Biochemist: The target is an N-acetyltransferase domain-containing protein from Actinomycetes: MSDWLARVPLLGSRVHLVPLGPEHAGAWLTGLTADVAEHLSIGPPADRVAALDQVATALTQAGRVPFAQLTPAGEFVGSTSFYDVDEANRSLAVGYTWLVPAAQRSGVNREAKLLLLTRAFDELGAVRVVWHTDERNERSRAAIAALGAVEEGRLRKHRRRRDGSWRTTVQFAMTDEDWPAVRDRLRAGSSS

The starting design is a 63-residue minibinder: MDDSEDEFDLLREFLLRYHSFNRDEFFELFREFAKENGLSPGSVDDFSDKEWFDLILYFRQNR

In silico complex, binder last:
Amino acid sequence: MSDWLARVPLLGSRVHLVPLGPEHAGAWLTGLTADVAEHLSIGPPADRVAALDQVATALTQAGRVPFAQLTPAGEFVGSTSFYDVDEANRSLAVGYTWLVPAAQRSGVNREAKLLLLTRAFDELGAVRVVWHTDERNERSRAAIAALGAVEEGRLRKHRRRRDGSWRTTVQFAMTDEDWPAVRDRLRAGSSS
Amino acid sequence: MDDSEDEFDLLREFLLRYHSFNRDEFFELFREFAKENGLSPGSVDDFSDKEWFDLILYFRQNR
Repeated sequence: MSDWLARVPLLGSRVHLVPLGPEHAGAWLTGLTADVAEHLSIGPPADRVAALDQVATALTQAGRVPFAQLTPAGEFVGSTSFYDVDEANRSLAVGYTWLVPAAQRSGVNREAKLLLLTRAFDELGAVRVVWHTDERNERSRAAIAALGAVEEGRLRKHRRRRDGSWRTTVQFAMTDEDWPAVRDRLRAGSSS
Repeated sequence: MDDSEDEFDLLREFLLRYHSFNRDEFFELFREFAKENGLSPGSVDDFSDKEWFDLILYFRQNR
């Protein structure tokens, strides 16, 4: 078993990223509302079984390492994943990210990125981390650029959206050469 | 008395996700899953999240 696919917890002072499991389906159902799911490939689940099916998809997708995002007190506030894990080329992507509205202003997303990028670059030895986001998702595009990732291109008609329209995906990447400066900035913003 | 309607709704939603099976094939496979896991076939409302999750995985593998 490759360490690159290992499902290990990443623990911070504002967020715990723990392996996603079926025990999170109840909170997943409550939290993944239509507004939260606006730019996701999945929609809000209609019931508990639909939520379990979405969790099962995340857990069975090849090359994906899905996390539940919890507060340190154990309250479920969203999800995020590594995906497109490619150990041979020391590359992976970060995405499938969502947070309930209450957590969106709390520093959770900033610390989650610090935890994920520390895992990827410092622990696994990644040379490249990728983001894919819908061209229409201006918040995500701005957040990824502000993090220090560089836009590499636009993948025209990359995916079908849930409404049937075709999504142009904006691709960003951060390399191991970028990471030390990004890490220092993220740590300075989260220090007490 | 009327809890059968809720039970039918959950199974109907599950059937819609796995429409590659006709109704007889679906219930045959469901009964096999229940037997193999020591579960009562008539107790789907009592399934834990883990049992539902295992059922979902079972059907995905047989799709």

How does it sit?

Structural biologist: Every structure and outcome here is computed, not measured. The binder's third helix lies along a target helix, with Trp52, Phe53 and Ile56 against a largely hydrophobic surface. Around them, binder Arg17, Asp49 and Arg60 form salt bridges with target Asp47, Arg48 and Asp53, respectively.

Biochemist: Binder Trp52 touches target Val49 and Leu52; binder Ile56 touches target Leu52 and Asp53. True or false: phenylalanine in place of Trp52, with alanine in place of Ile56, strengthens binding.

Structural biologist: False; predicted binding gets far weaker, with no reliable placement. Shrinking both side chains may leave target Leu52 poorly covered.

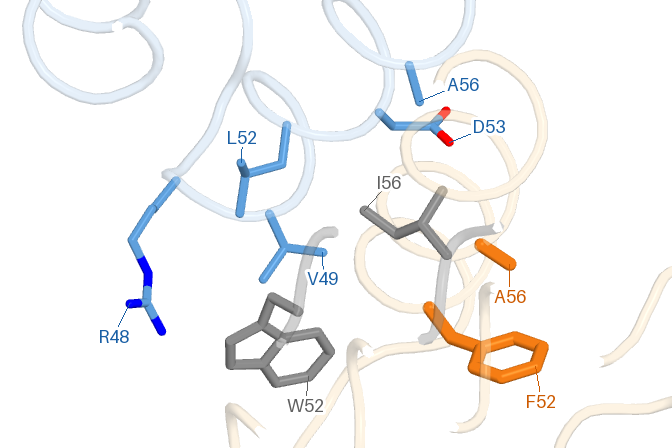
Phe52 and Ala56 overlaid on the parent pose near target Val49, Leu52 and Asp53, with old side chains gray, new ones orange and target residues blue. These views use one predicted model apiece and draw its polar contacts as dashes; the text goes by what most predictions agree on, which may be fewer bonds.

Biochemist: Binder Glu13 has no steady contact, while Phe53 meets target Pro22, Leu52, Val55, Ala56 and Leu59. Do aspartate in place of Glu13 and serine in place of Phe53 make a better or worse binder?

Structural biologist: A far worse one, by prediction, with no dependable pose. I suspect small, polar serine cannot fill that hydrophobic patch.

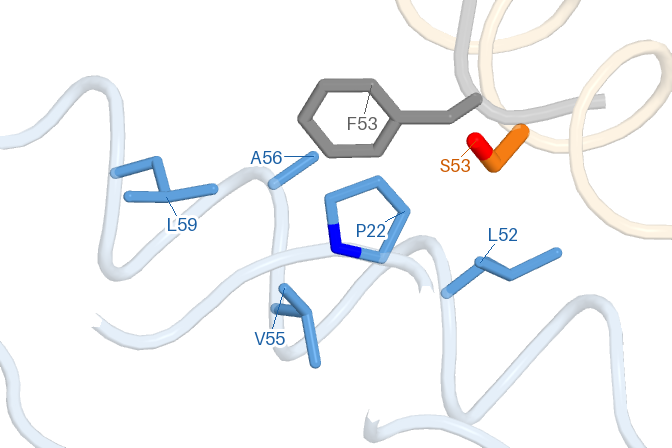
Ser53 overlaid on the parent pose beside target Pro22, Leu52 and Leu59.

Biochemist: Does leucine in place of both Trp52 and Phe53, those same interface aromatics, improve or spoil binding?

Structural biologist: It greatly improves predicted binding, and this becomes the parent sequence. Binder Leu52 meets target Arg48 and Leu52; binder Leu53 meets target Pro22, Ala56 and Leu59. Binder Val44 gains a backbone hydrogen bond to target Arg48. The leucines may let the helices fit together more snugly, though neither can take sole credit.

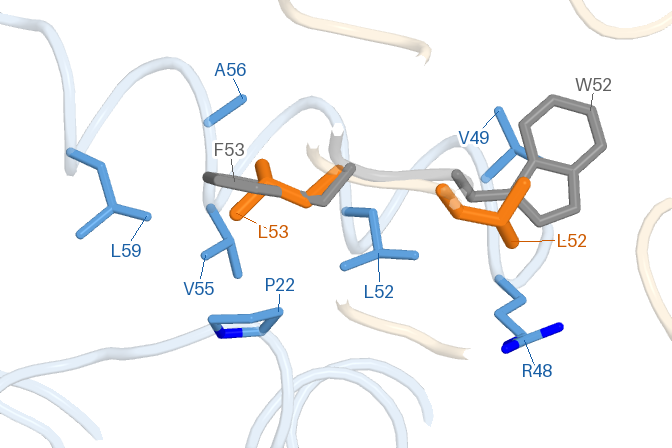
Leu52 and Leu53 against target Pro22, Arg48, Leu52, Ala56 and Leu59.

Biochemist: Binder Arg17 pairs with target Asp47 and touches Val49 and Ala50; binder Asp45 grazes target Arg48. With lysine in place of Arg17 and phenylalanine in place of Asp45, does it hold on as well?

Structural biologist: No, it is predicted to hold less well. Neither new residue makes steady contact, and binder Val44 loses its hydrogen bond. In this parent, lysine's shorter reach may cost the salt bridge.

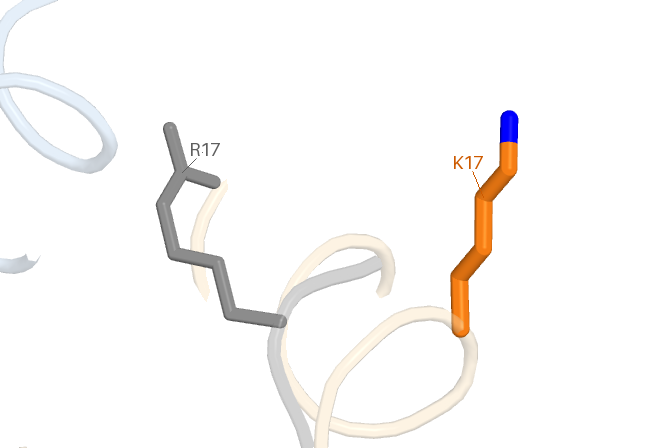
Lysine in place of Arg17, with the old binder overlaid on the new pose and no target residue close enough to draw.

Biochemist: Binder Arg60 bonds to target Asp53 and Thr57 and touches Ala56. Does methionine in place of Arg60, again with lysine in place of Arg17, hold more tightly?

Structural biologist: Seemingly not; the modelled grip loosens. Lys17 again lacks a partner, and Met60 keeps only target Ala56. Losing both arginines' salt bridges is a plausible cause.

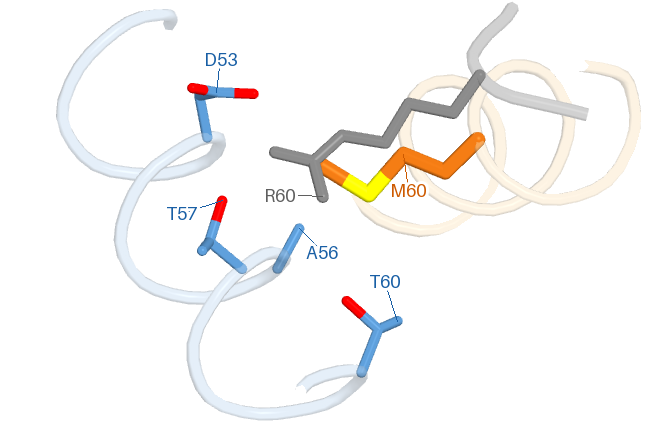
Methionine in place of Arg60 near target Asp53, Ala56 and Thr57.

Biochemist: Binder Glu13 sits near the like-charged target Asp47, Arg17 pairs with it, and Leu53 covers the hydrophobic patch. Say we put alanine in place of Glu13 and Leu53, and lysine in place of Arg17. Gain, loss or no real change?

Structural biologist: A large predicted loss, without a trustworthy pose. Any relief of repulsion is probably outweighed by lost packing and charge pairing.

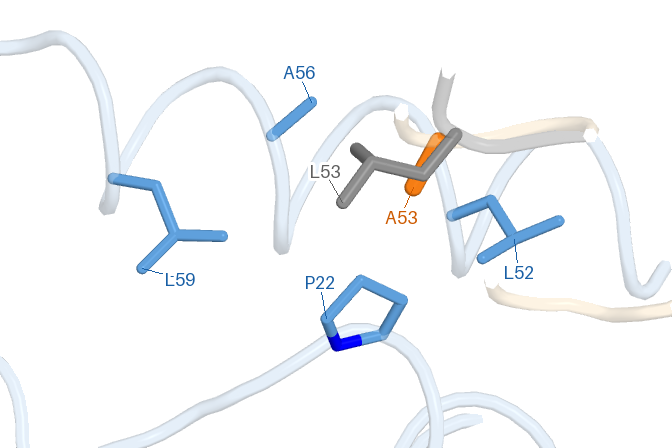
Alanine in place of Leu53 near target Pro22, Ala56 and Leu59.

Biochemist: Binder Asp49 touches target Pro22 and pairs with Arg48. True or false: glutamate in place of Asp49, with methionine in place of the salt-bridging Arg17, strengthens binding.

Structural biologist: False; computed binding falls sharply and the placement is uncertain. Methionine cannot pair with target Asp47, and glutamate may be too long for aspartate's spot.

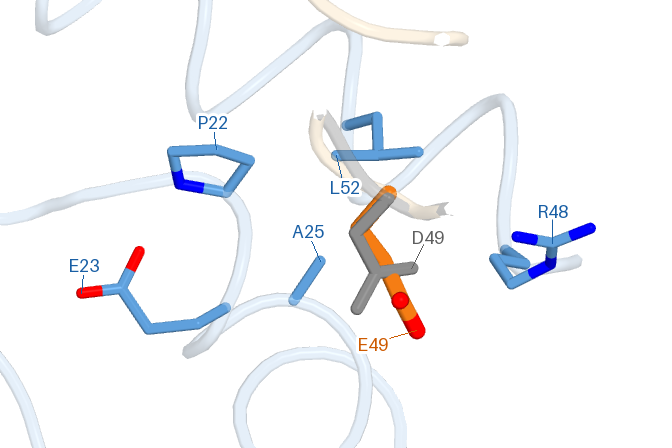
Glutamate in place of Asp49 near target Pro22, Arg48 and Leu52.

Biochemist: Binder Ser48 only brushes target Arg48, while Arg60 bonds to target Asp53 and Thr57. Better or worse with threonine in place of Ser48 and leucine in place of Arg60?

Structural biologist: Far worse in the prediction, with no convincing pose. Leucine, like methionine, cannot supply arginine's polar bonds, though threonine may share the blame.

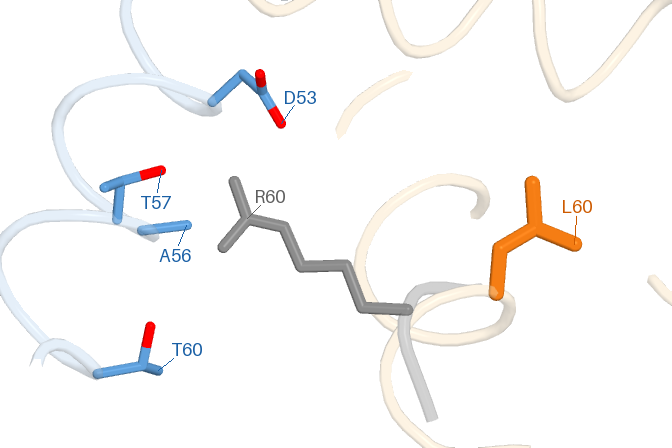
Leu60 overlaid on the parent pose near target Asp53 and Thr57.

Biochemist: Binder Arg17 pairs with target Asp47, Tyr18 hydrogen-bonds to target Asp53, and Ser20 has no steady partner. Does lysine in place of Arg17 and Tyr18, with glycine in place of Ser20, improve or spoil binding?

Structural biologist: It badly spoils predicted binding, and no reliable pose emerges. Apparently, positive charge near those aspartates is not enough, and glycine may also loosen the loop.

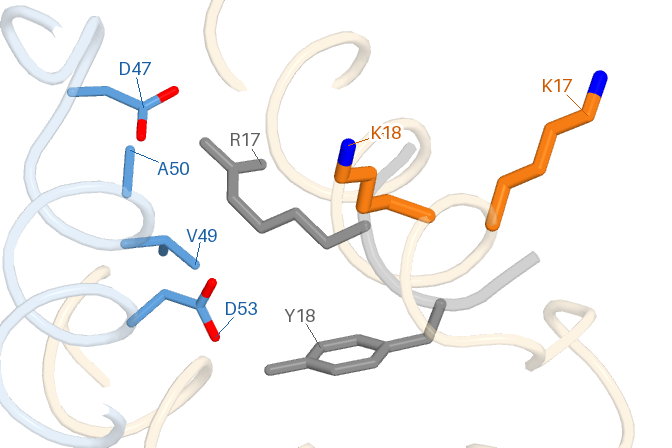
Lys17 and Lys18 overlaid on the parent pose near target Asp47 and Asp53.

Biochemist: Binder Phe14 touches target Val49, Leu15 has no steady contact, and Leu57 skims target Ala56 and Thr60. With histidine in place of Phe14, methionine in place of Leu15 and isoleucine in place of Leu57, does it hold as well?

Structural biologist: Yes, and even better by prediction, so this is the new parent sequence. His14 touches target Val49 and Ala50 and hydrogen-bonds to Asp53, Ile57 rests on target Ala56 and Thr60, and Met15 stays out of contact. Binder His19 also bonds to target Asp53, and binder Glu7 pairs with target Arg48, while Val44's bond goes. A ring that both packs and donates a hydrogen bond plausibly suits this partly polar surface, but the changes are not separated.

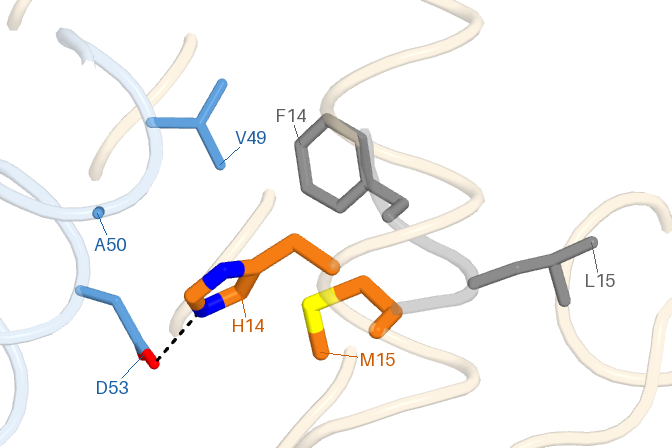
His14 and Met15 with target Val49, Ala50 and Asp53.

Biochemist: Binder His19 bonds to target Asp53, Lys50 touches target Pro22, and Ile56 touches target Leu52 and Asp53. Does lysine in place of His19 and Ile56, with glutamate in place of Lys50, tighten the hold?

Structural biologist: Seemingly not; the predicted grip is far looser and the pose uncertain. Putting a charge against target Leu52 is one likely cost.

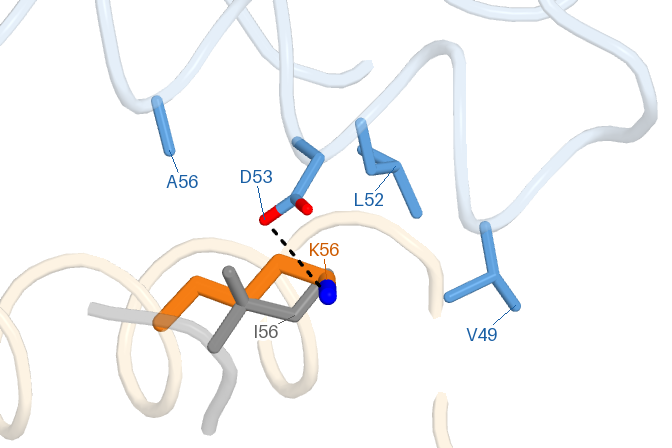
Lysine in place of Ile56 near target Leu52 and Asp53.

Biochemist: Binder Glu7 has that salt bridge to target Arg48, and Asn22 has no steady contact. Gain, loss or no real change with alanine in place of Glu7 and threonine in place of Asn22?

Structural biologist: A predicted gain, and both changes join the parent sequence. Ala7 just grazes target Arg48 and Val49, and Thr22 has no steady partner. Binder Asp49, Leu52 and Leu53 regain contact with target Leu52, Arg48 and Leu59, respectively, though Leu53 leaves target Leu52. That repacking may outweigh the lost salt bridge, but the contacts do not settle it.

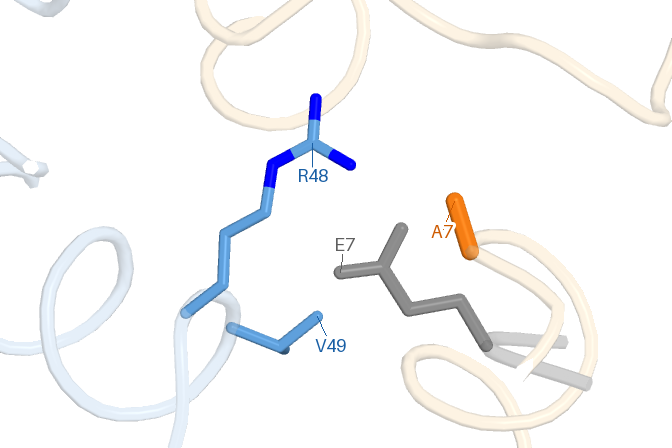
Alanine in place of Glu7 near target Arg48 and Val49.

Biochemist: Binder Ser48, Asp49 and Leu52 all border target Arg48, and the latter two touch target Leu52. True or false: lysine in place of Ser48 and Leu52, with glutamate in place of Asp49, strengthens binding.

Structural biologist: False; modelled binding is far weaker, with no dependable placement. The lysines may repel target Arg48 and disrupt hydrophobic packing.

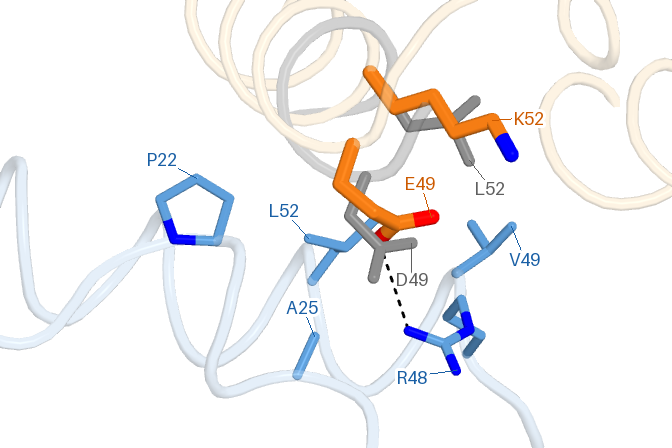
Glu49 and Lys52 near target Pro22, Arg48 and Leu52.

Biochemist: Binder His19 bonds to target Asp53; Phe8 and Asp45 have no steady contacts. Better or worse with lysine in place of Phe8, tyrosine in place of His19 and alanine in place of Asp45?

Structural biologist: Neither; the prediction stays comparable, and the parent stands. Tyr19 keeps the hydrogen bond and packing, presumably as another ring bearing a donor. Lys8 and Ala45 engage nothing steadily.

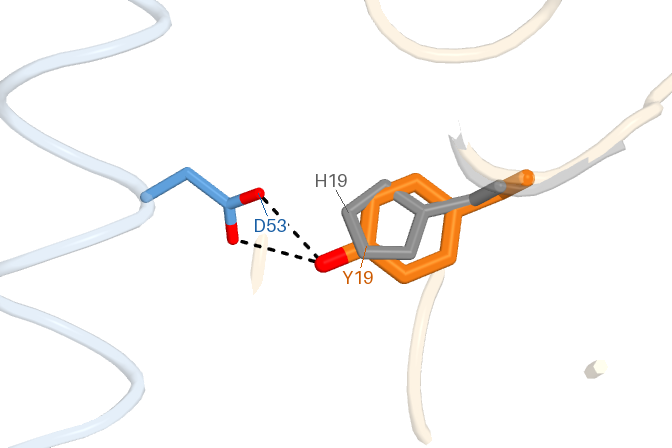
Tyrosine in place of His19 beside target Asp53.

Biochemist: Keeping Asp45, does lysine in place of Phe8 with tyrosine in place of His19 improve or spoil binding?

Structural biologist: It is predicted to do neither. The contacts match the previous variant's, suggesting that aspartate or alanine at binder position 45 matters little here.

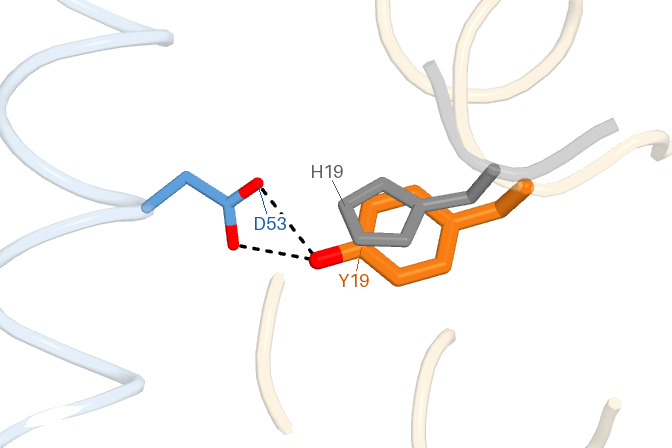
Tyr19 and the histidine it replaces, with target Asp53.

Biochemist: Binder Ser48 brushes target Arg48, and Ile57 rests on target Ala56 and Thr60. With aspartate in place of Ser48 and lysine in place of Ile57, does it hold as well?

Structural biologist: No, the computed hold is weaker. Asp48 still only brushes the arginine, and Lys57 keeps target Thr60 but loses Ala56. Lysine may pack less well, though the comparable tyrosine variants also lose that Ala56 contact, so it is an incomplete explanation.

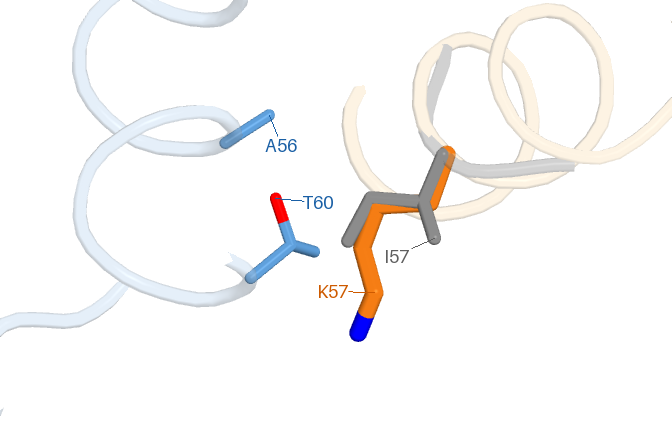
Lysine in place of Ile57 near target Ala56 and Thr60.

Biochemist: In this parent, binder Asp2 and Arg17 have no steady contacts, and His19 bonds to target Asp53. Do threonine in place of Asp2, glutamate in place of Arg17 and tyrosine in place of His19 tighten the hold?

Structural biologist: Seemingly not; the predicted grip stays similar. Tyr19 keeps the bond, while Thr2 and Glu17 lack partners. Reversing the charge at position 17 is probably tolerated because its earlier salt bridge is already gone.

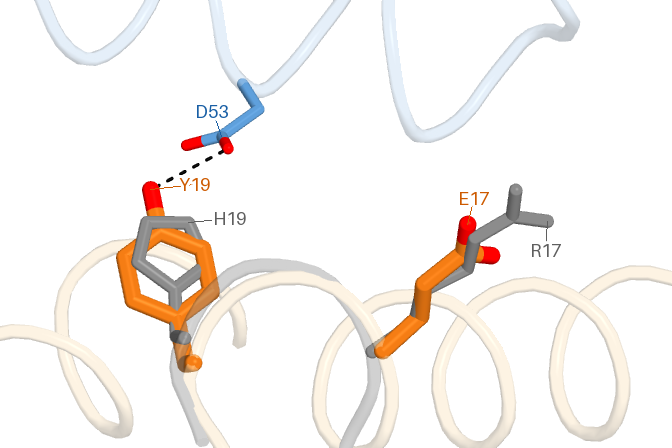
Tyr19 and Glu17 with target Asp53.

Biochemist: Binder Asp49 pairs with target Arg48 and touches Pro22 and Leu52; binder Leu53 meets target Pro22, Val55, Ala56 and Leu59. Gain, loss or no real change with tyrosine in place of Asp49 and tryptophan in place of Leu53?

Structural biologist: A large predicted loss. Tyr49 makes only glancing contact, without the salt bridge, and Trp53 meets target Pro22, Leu52 and Ala56 but misses Val55 and Leu59. Binder Lys50 leaves target Pro22, and Arg60 loses its bond to the target Asp53 backbone. The bulky rings may prop the helices apart.

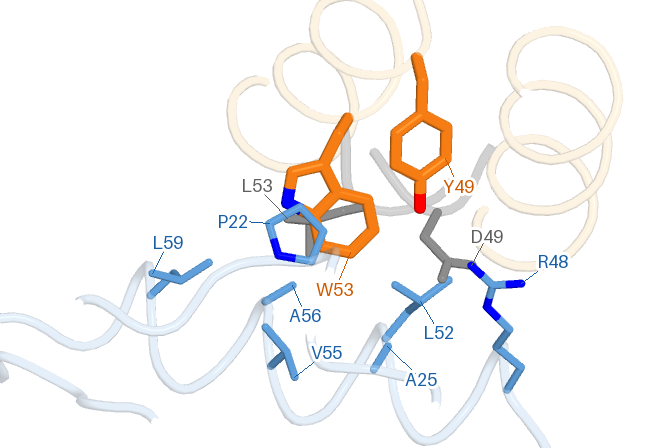
Trp53 and Tyr49 near target Pro22, Arg48, Leu52 and Leu59.

Biochemist: Which design is best overall?

Structural biologist: The one carrying Ala7, His14, Met15, Thr22, Leu52, Leu53 and Ile57. It is predicted to bind far better than the start, with a confidently modelled interface: MDDSEDAFDLLREHMLRYHSFTRDEFFELFREFAKENGLSPGSVDDFSDKELLDLIIYFRQNR

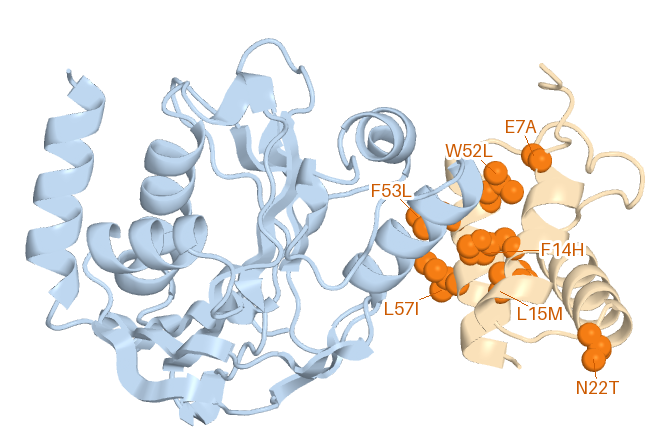
The final complex, with the target pale blue, the binder pale orange and changed side chains as orange spheres.

Biochemist: What does this target want from a binder?

Structural biologist: The predictions favor medium-sized hydrophobic side chains, leucine at binder positions 52 and 53 and isoleucine at 56 and 57, covering the target from Pro22 and Leu52 to Thr60. Binder Leu10 and Lys50 add packing at the edges.

They also favor binder Asp49 and the Phe47 backbone engaging target Arg48, and hydrogen-bond donors around target Asp53: binder His14, histidine or tyrosine at 19, and Arg60, which also reaches target Thr57. Arg17 seems to matter only while it contacts the target.

Avoid tiny or charged residues in the hydrophobic strip, tryptophan at binder position 53, longer side chains at 49 and nonpolar ones at 60. Those changes all come bundled with others, so each warning is an inference.